# A nanobody against a peptidase S26 domain

A phenylalanine at the end of a short helix, just ahead of a loop containing two prolines, marks this site on the target, a peptidase S26 domain-containing protein. All structures and binding effects here are computed, and none is measured.

Target sequence: MISHLIGHPLRFAISTLKITCLAHLTLSHLVQVSPAQGPSMLPTFTVDGDWIAADMTARLGRRIKVGDLVLYKIPIFATQHGVKRVIGLPGDYVSLGTPGERGEEQMIQVPEGHCWIVGDNLPASRDSRQFGPLPLALIQGKIIGKILPWKDRQWASDGLLKIDS

Starting nanobody: QVQLQESGGGLVQPGGSLRLSCAASGFTDSEYMMYWVRQAPEKGLEWVSTILDAGDGTYYKDSVKGRFTVSRDNAKNTLYLQMNSLKPEDAAQYYCARFGGDEEDSRTKMYRGQGTQVTVSS

Backbone model:
Amino acid sequence: MISHLIGHPLRFAISTLKITCLAHLTLSHLVQVSPAQGPSMLPTFTVDGDWIAADMTARLGRRIKVGDLVLYKIPIFATQHGVKRVIGLPGDYVSLGTPGERGEEQMIQVPEGHCWIVGDNLPASRDSRQFGPLPLALIQGKIIGKILPWKDRQWASDGLLKIDS
Amino acid sequence: QVQLQESGGGLVQPGGSLRLSCAASGFTDSEYMMYWVRQAPEKGLEWVSTILDAGDGTYYKDSVKGRFTVSRDNAKNTLYLQMNSLKPEDAAQYYCARFGGDEEDSRTKMYRGQGTQVTVSS
Repeated sequence: MISHLIGHPLRFAISTLKITCLAHLTLSHLVQVSPAQGPSMLPTFTVDGDWIAADMTARLGRRIKVGDLVLYKIPIFATQHGVKRVIGLPGDYVSLGTPGERGEEQMIQVPEGHCWIVGDNLPASRDSRQFGPLPLALIQGKIIGKILPWKDRQWASDGLLKIDS
Repeated sequence: QVQLQESGGGLVQPGGSLRLSCAASGFTDSEYMMYWVRQAPEKGLEWVSTILDAGDGTYYKDSVKGRFTVSRDNAKNTLYLQMNSLKPEDAAQYYCARFGGDEEDSRTKMYRGQGTQVTVSS
């Protein structure tokens, strides 16, 4: 079996190229690595220097849970992406007002096809509190871990993506 | 100050059409995602449609998809909802809405107008 491949160097080279191309296409649609910048996710991510890996099969909000970190397309800029935490999914209720401050605190139910996203650093985040429910169609992926700096790497299994109670 | 004024509601027979308008003032509506919501008697607010701020993306509640069309005229700072094939279940007070607030408040607010009544009777 292997001797037939070794004995046909042209077929071996073509097969290796096909496998390499397929693996490249598969990996580019499954996982994306990008820098995380800005203060909106402190302390989860630093302002600069962190690199994150995203599961792109969670595109369109598939298999997203409350507490997950999502990569989303920023509505104003067609090519720019942001990272925020999912606070509400369709059917969940979210508060519109300031907790306990004045007037009736209103809650809305997150509409079908939308989610509610909020940065971990509330004062420095522009999120659903400013632009409202985000269409799920803008979700590009789910963050699975922080991979750089290598010393500080963290994965979902290590609690990076959990909401503290 | 942010103001929204809905108009274009009325009484229509089932299968009829209406076009709602939402005049925005105090802000540029193309800089915000805008929403149409409705409220029937004895019911809570129900989301109807969403239009993206900088793009052409539109999204609809399943029960109105294909019948309703949301659009925007940036020159008039006006949002529209074209409602076709109206059903009795579409009868409600319709509002256009925008979310947001002062960053100093850091609190979410839903801005909407007085609404416009849509009534569908046989």

Numbering is sequential along each chain and follows no antibody scheme. Each round makes changes to the reference, the best design so far, and is compared with it. The binder's three variable loops are CDR1, CDR2 and CDR3.

## The bases of the loops

Round 1 changes binder methionine 33 to leucine in CDR1 and phenylalanine 99 to leucine in CDR3, and predicted affinity is lower. Neither the start nor the variant can be placed reliably on the target, so contacts cannot explain the drop.

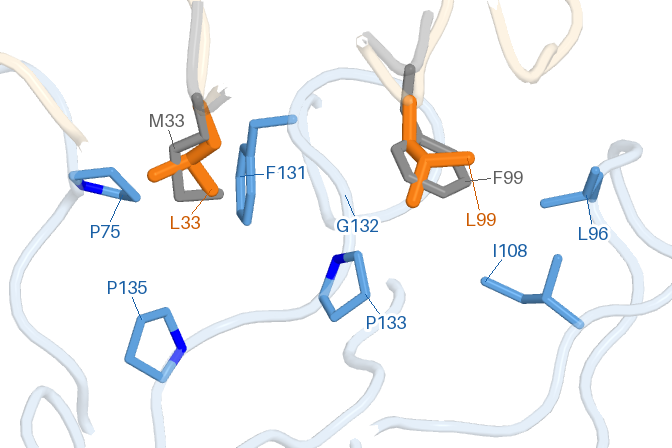
Methionine 33 to leucine and phenylalanine 99 to leucine, with old side chains gray, new ones orange, and target residues including Pro75 and Phe131 blue. Throughout, dashed lines are the polar contacts of just the one model drawn; some don't hold up in repeat predictions, and the text doesn't count them.

Round 2, tyrosine 35 to leucine in CDR1 with arginine 107 to asparagine in CDR3, is expected to reduce affinity. The binder gives up an aromatic ring and a positive charge, but its position remains too uncertain to interpret either loss.

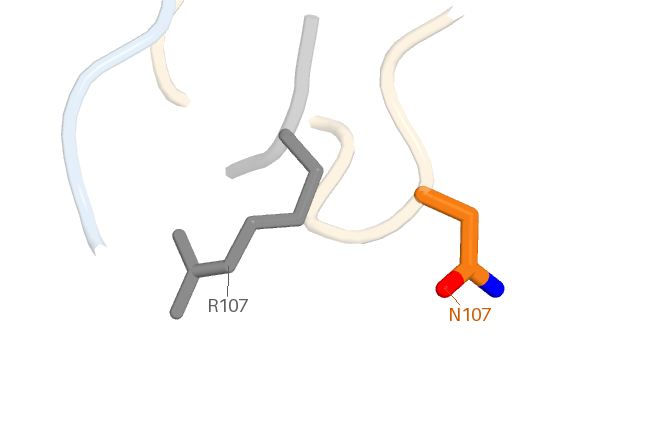
Arginine 107 to asparagine, with the old binder overlaid on the new pose and no target residue near enough to draw.

Round 3 pairs tyrosine 35 to leucine with threonine 50 to serine in CDR2 and is predicted to be deleterious. Serine keeps the hydroxyl and drops a methyl group. Again there is no dependable complex to read, and the start remains the reference.

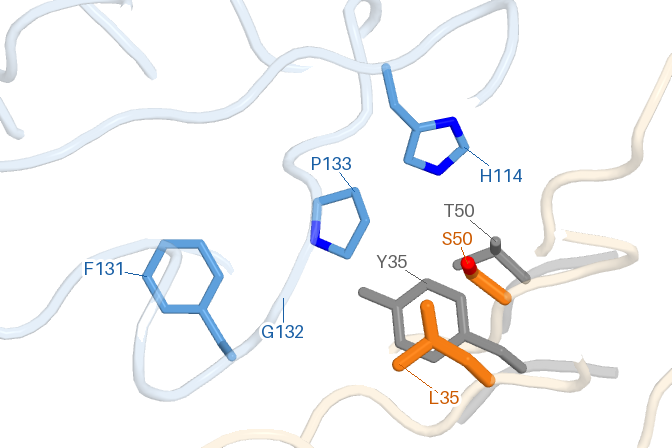
Tyrosine 35 to leucine and threonine 50 to serine, with target His114, Phe131 and Pro133.

## CDR2 and CDR3 against the target's loops

Round 4 changes aspartate 53 to proline and tyrosine 59 to valine, both in CDR2, and predicted affinity is far higher. The binder now has a defined position: its Pro53 rests against target Pro75 and Ile76, and its Val59 against target His114 and Pro135. Replacing a carboxylate with a rigid nonpolar ring plausibly suits the hydrophobic patch, though the two effects cannot be separated. Both changes enter the reference.

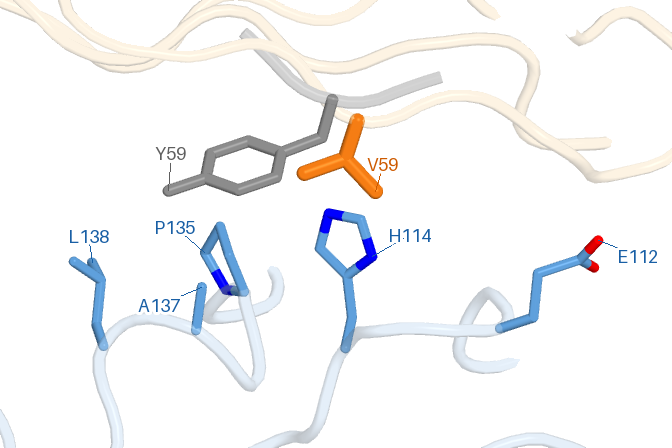
Tyrosine 59 to valine, with target Glu112, His114 and Pro135.

In round 5, glycine 101 to tyrosine and serine 106 to lysine, both in CDR3, make the modelled interaction stronger. Binder Gly101 has a backbone hydrogen bond with target Arg129; Tyr101 instead hydrogen-bonds to target Thr98 and lies against Arg129 and Gln130. Where binder Ser106 only grazes Arg129, Lys106 bonds to Thr98 through its backbone.

Binder Thr108 also gains hydrogen bonds to the backbone of target Leu96 and Arg129, while binder Phe99 loses contact with Leu96. This suggests a reseated loop, with no evident role for the lysine's charge. Both changes are carried forward.

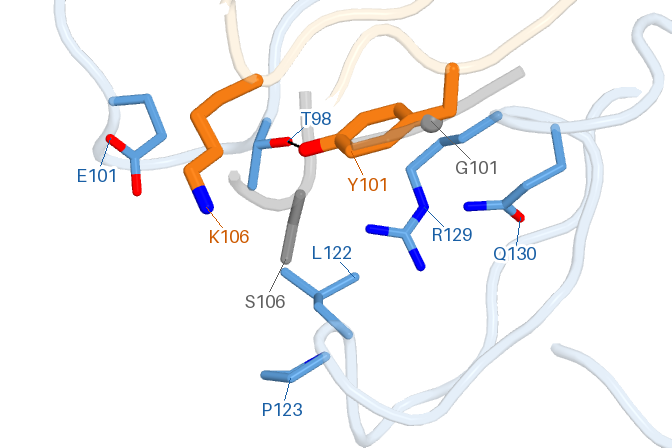
Glycine 101 to tyrosine and serine 106 to lysine, with target Thr98, Arg129 and Gln130.

## Around target Pro75 and Phe131

Round 6 changes methionine 33 to aspartate and proline 53 to leucine, and the variant is predicted to bind far more weakly. In the reference, binder Met33 sits against target Pro75, Phe131 and Pro135, while binder Pro53 covers Pro75 and Ile76. The variant has no reliable placement, possibly because burying a carboxylate among nonpolar rings is costly.

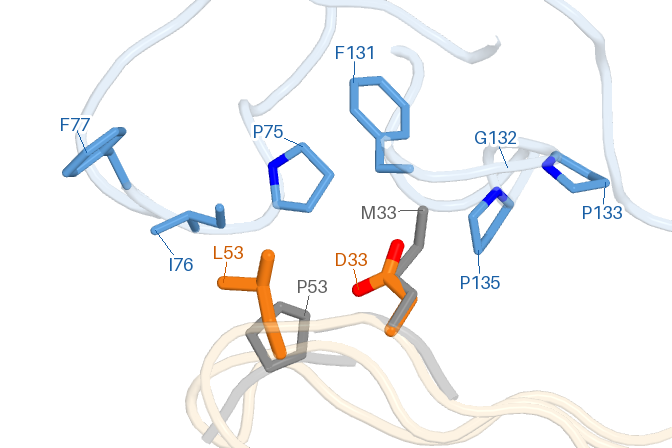
Methionine 33 to aspartate and proline 53 to leucine, overlaid on the reference pose with target Pro75, Ile76 and Phe131.

With methionine 33 to tyrosine and proline 53 to tryptophan in round 7, the modelled interaction gets much weaker. Binder Tyr33 keeps target Phe131 and Pro135 but trades Pro75 for Leu134. Binder Trp53 finds no lasting contact despite its size, although neighbouring Leu52 picks up target Pro75.

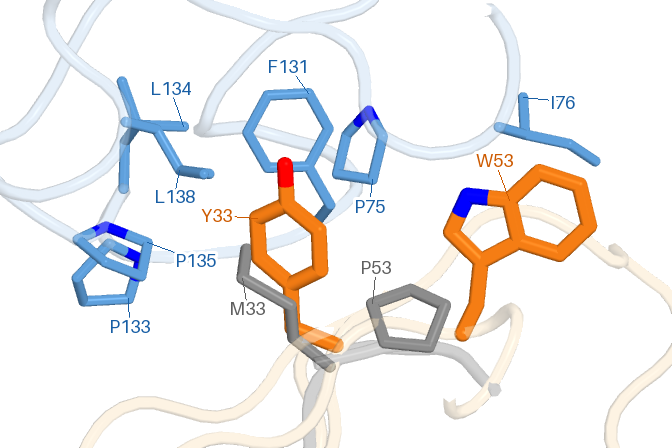
Methionine 33 to tyrosine and proline 53 to tryptophan, with target Pro75, Ile76, Phe131 and Leu134.

Round 8, methionine 33 to valine with proline 53 to isoleucine, is expected to reduce affinity sharply. The shorter Val33 reaches only target Phe131, and Ile53 only target Ile76, so neither covers Pro75. CDR3 adds packing with target Gly97 and Trp116, but binder Tyr101 loses its bond to Thr98. Hydrophobicity alone appears insufficient here.

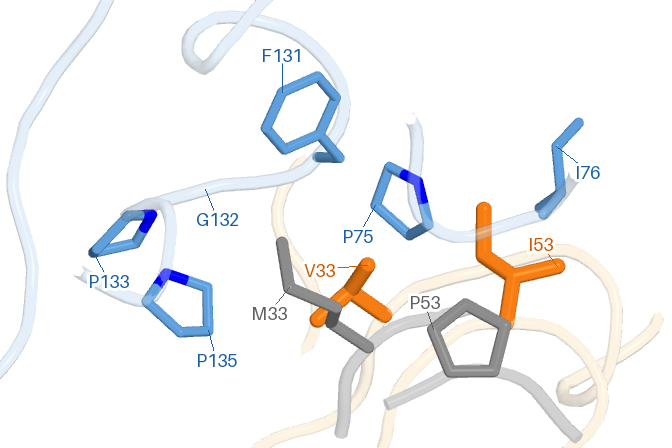
Methionine 33 to valine and proline 53 to isoleucine, with target Pro75, Ile76 and Phe131.

Round 9 changes proline 53 to glutamine and, in CDR3, aspartate 105 to glutamate; predicted affinity is much lower. Binder Gln53 keeps target Pro75 but loses Ile76. Binder Glu105 brushes target Thr98 and Glu101, where aspartate has no steady partner, and binder Val59 regains target His114. With position 105 so peripheral, losing the proline is the likelier cause.

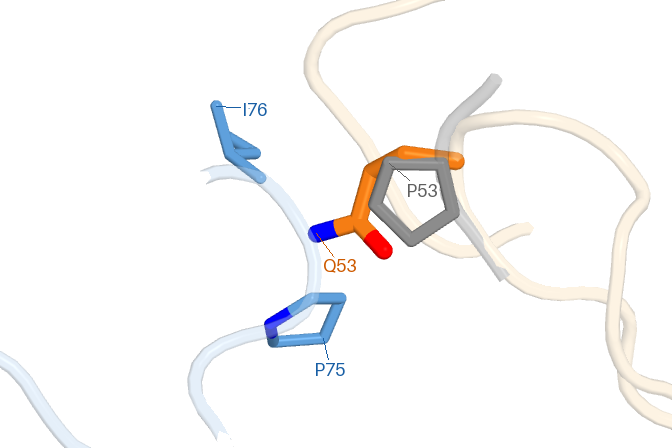
Proline 53 to glutamine, with target Pro75 and Ile76.

Round 10, methionine 33 to phenylalanine with tyrosine 101 to leucine, is predicted to be neutral. Binder Phe33 retains methionine's partners and adds target Leu138. Binder Leu101 still lies against target Arg129 and Gln130, but both it and Lys106 now lack bonds to target Thr98. Extra packing, also at target His114 and Gly97, may offset that loss. The reference is unchanged.

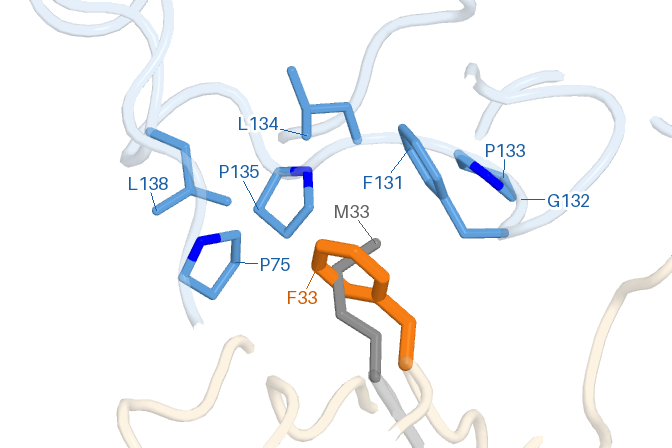
Methionine 33 to phenylalanine, with target Pro75, Phe131, Pro135 and Leu138.

## Target His114 and the exposed backbone

Round 11 changes threonine 50 to valine and leucine 52 to isoleucine in CDR2, and predicted affinity is far lower. In the reference, binder Thr50 hydrogen-bonds to target His114, and binder Leu52 leans on target Pro135 and Leu138. The variant cannot be positioned with confidence. Valine resembles threonine but lacks its hydroxyl, so the missing bond is a plausible cause, though isoleucine's branching may contribute.

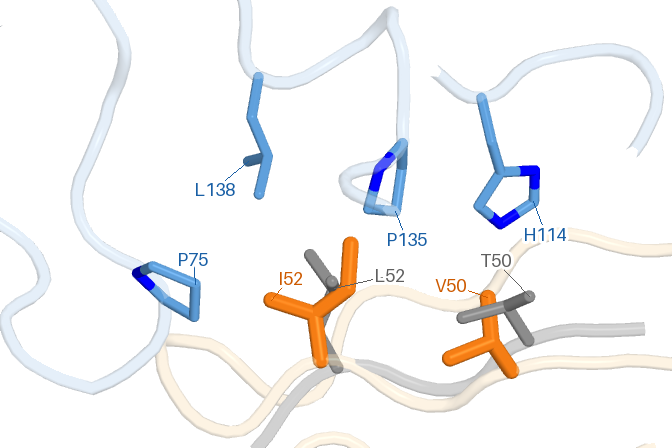
Threonine 50 to valine and leucine 52 to isoleucine, with target His114, Pro135 and Leu138.

Round 12, methionine 33 to aspartate with threonine 108 to proline in CDR3, is predicted to be strongly deleterious. The reference's Thr108 packs against target Leu96 and Arg129 and bonds to the backbone of each. Proline has neither an amide hydrogen nor a hydroxyl, and aspartate again replaces a nonpolar contact with Phe131. Either could explain why no trustworthy complex emerges.

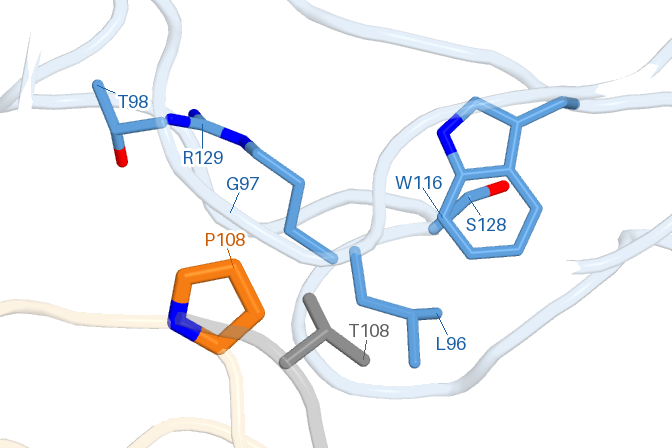
Threonine 108 to proline, with target Leu96, Trp116 and Arg129.

In round 13, tyrosine 35 to tryptophan and arginine 107 to methionine make the modelled interaction weaker. Binder Trp35 touches target His114 and Pro133 but lacks tyrosine's hydrogen bonds to the backbone of Phe131 and Pro133. Binder Met107 meets target Leu96 in place of arginine's bond to the backbone of target Glu104. The added packing apparently does not repay the lost bonds.

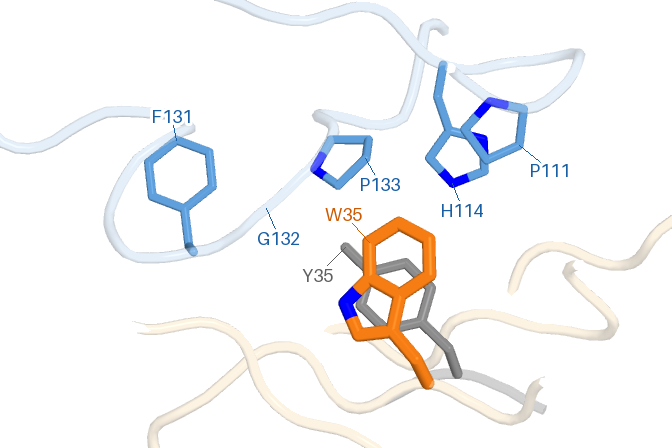
Tyrosine 35 to tryptophan, with target His114, Phe131 and Pro133.

## CDR1, CDR2 and the rim of the site

Round 14 changes aspartate 29 to phenylalanine and serine 30 to glycine, leaving predicted affinity about the same. Neither CDR1 position engages the target steadily before or after, which probably explains the tolerance. Binder Val59 picks up target His114, but the reference stays.

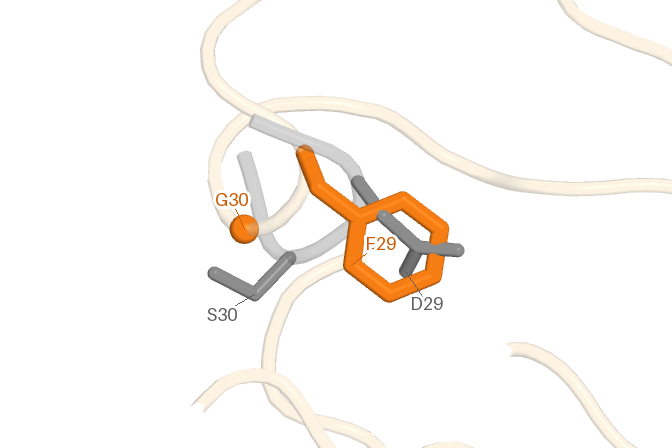
Aspartate 29 to phenylalanine and serine 30 to glycine, with no target residue near enough to draw.

Round 15, leucine 52 to valine with glycine 100 to alanine in CDR3, is predicted to be neutral and is not retained. The shorter Val52 only skims target Pro135 and Leu138, suggesting that leucine's packing contributes little. Binder Ala100, like glycine, barely reaches target Arg129 and Gln130.

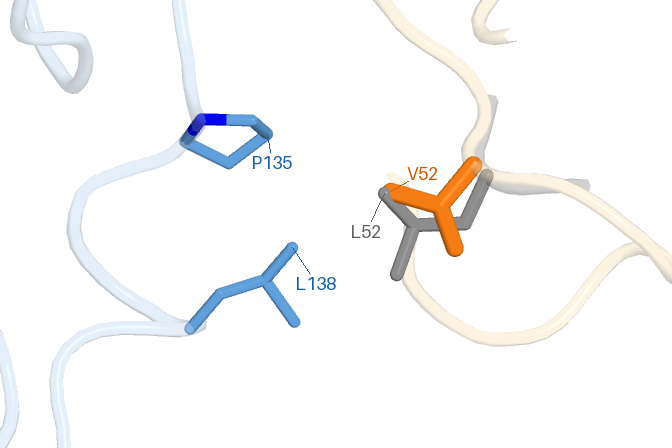
Leucine 52 to valine, with target Pro135 and Leu138.

Round 16 changes glutamate 31 to valine in CDR1 and leucine 52 to aspartate, and the modelled interaction is essentially unchanged. Binder Val31 settles against target Ile76, which glutamate only brushes, while binder Asp52 lets go of target Pro135 and Leu138. The effects may cancel, or both may be small. Neither change is kept.

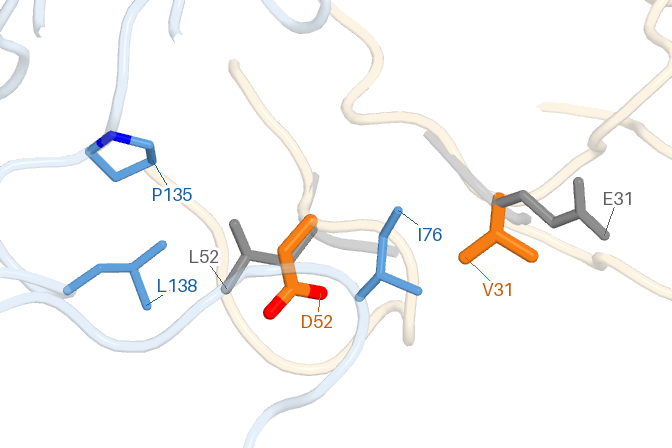
Glutamate 31 to valine and leucine 52 to aspartate, with target Ile76, Pro135 and Leu138.

With methionine 33 to tryptophan and, in CDR2, aspartate 56 to valine, the round 17 variant is predicted to bind more weakly. Binder Trp33 keeps methionine's partners and adds target Leu134. Binder Val56 meets target Pro75, whereas aspartate only grazes Ala78. However, binder Pro53 loses target Ile76, so the new side chains may nudge CDR2 out of place.

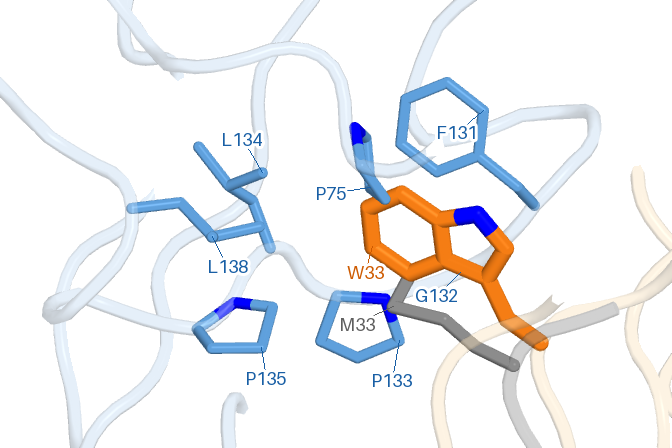
Methionine 33 to tryptophan, with target Pro75, Phe131, Leu134 and Pro135.

## The whole interface

The best design is that of round 5, combining aspartate 53 to proline, tyrosine 59 to valine, glycine 101 to tyrosine and serine 106 to lysine. It is predicted to bind far more tightly than the start, and its interface is modelled with moderate confidence.

Final nanobody: QVQLQESGGGLVQPGGSLRLSCAASGFTDSEYMMYWVRQAPEKGLEWVSTILPAGDGTVYKDSVKGRFTVSRDNAKNTLYLQMNSLKPEDAAQYYCARFGYDEEDKRTKMYRGQGTQVTVSS

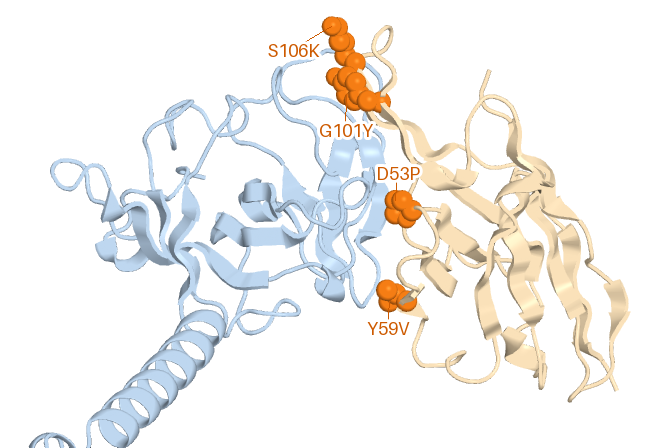
The final complex, with the target pale blue, the binder pale orange, and side chains that differ from the start as orange spheres.

Because changes come in pairs, preferences at single positions are inferences. The predictions favor well-fitted nonpolar side chains over target Pro75, Ile76, Phe131 and Pro135: proline at binder position 53, valine at 59, and methionine or perhaps phenylalanine at 33. Around these, they favor hydrogen bonds from binder Tyr35 to the target backbone and from binder Thr50 to target His114. In CDR3, they favor Phe99 against target Phe131, with Tyr101, Lys106, Arg107 and Thr108 bonding along the target loop from Leu96 to Glu104.

Binder positions 29, 30, 31 and 52 appear more permissive. The predictions argue against replacing Pro53, placing aspartate or tryptophan at 33, introducing proline at 108, or exchanging the hydrogen-bonding side chains at 35 and 50 for more hydrophobic ones.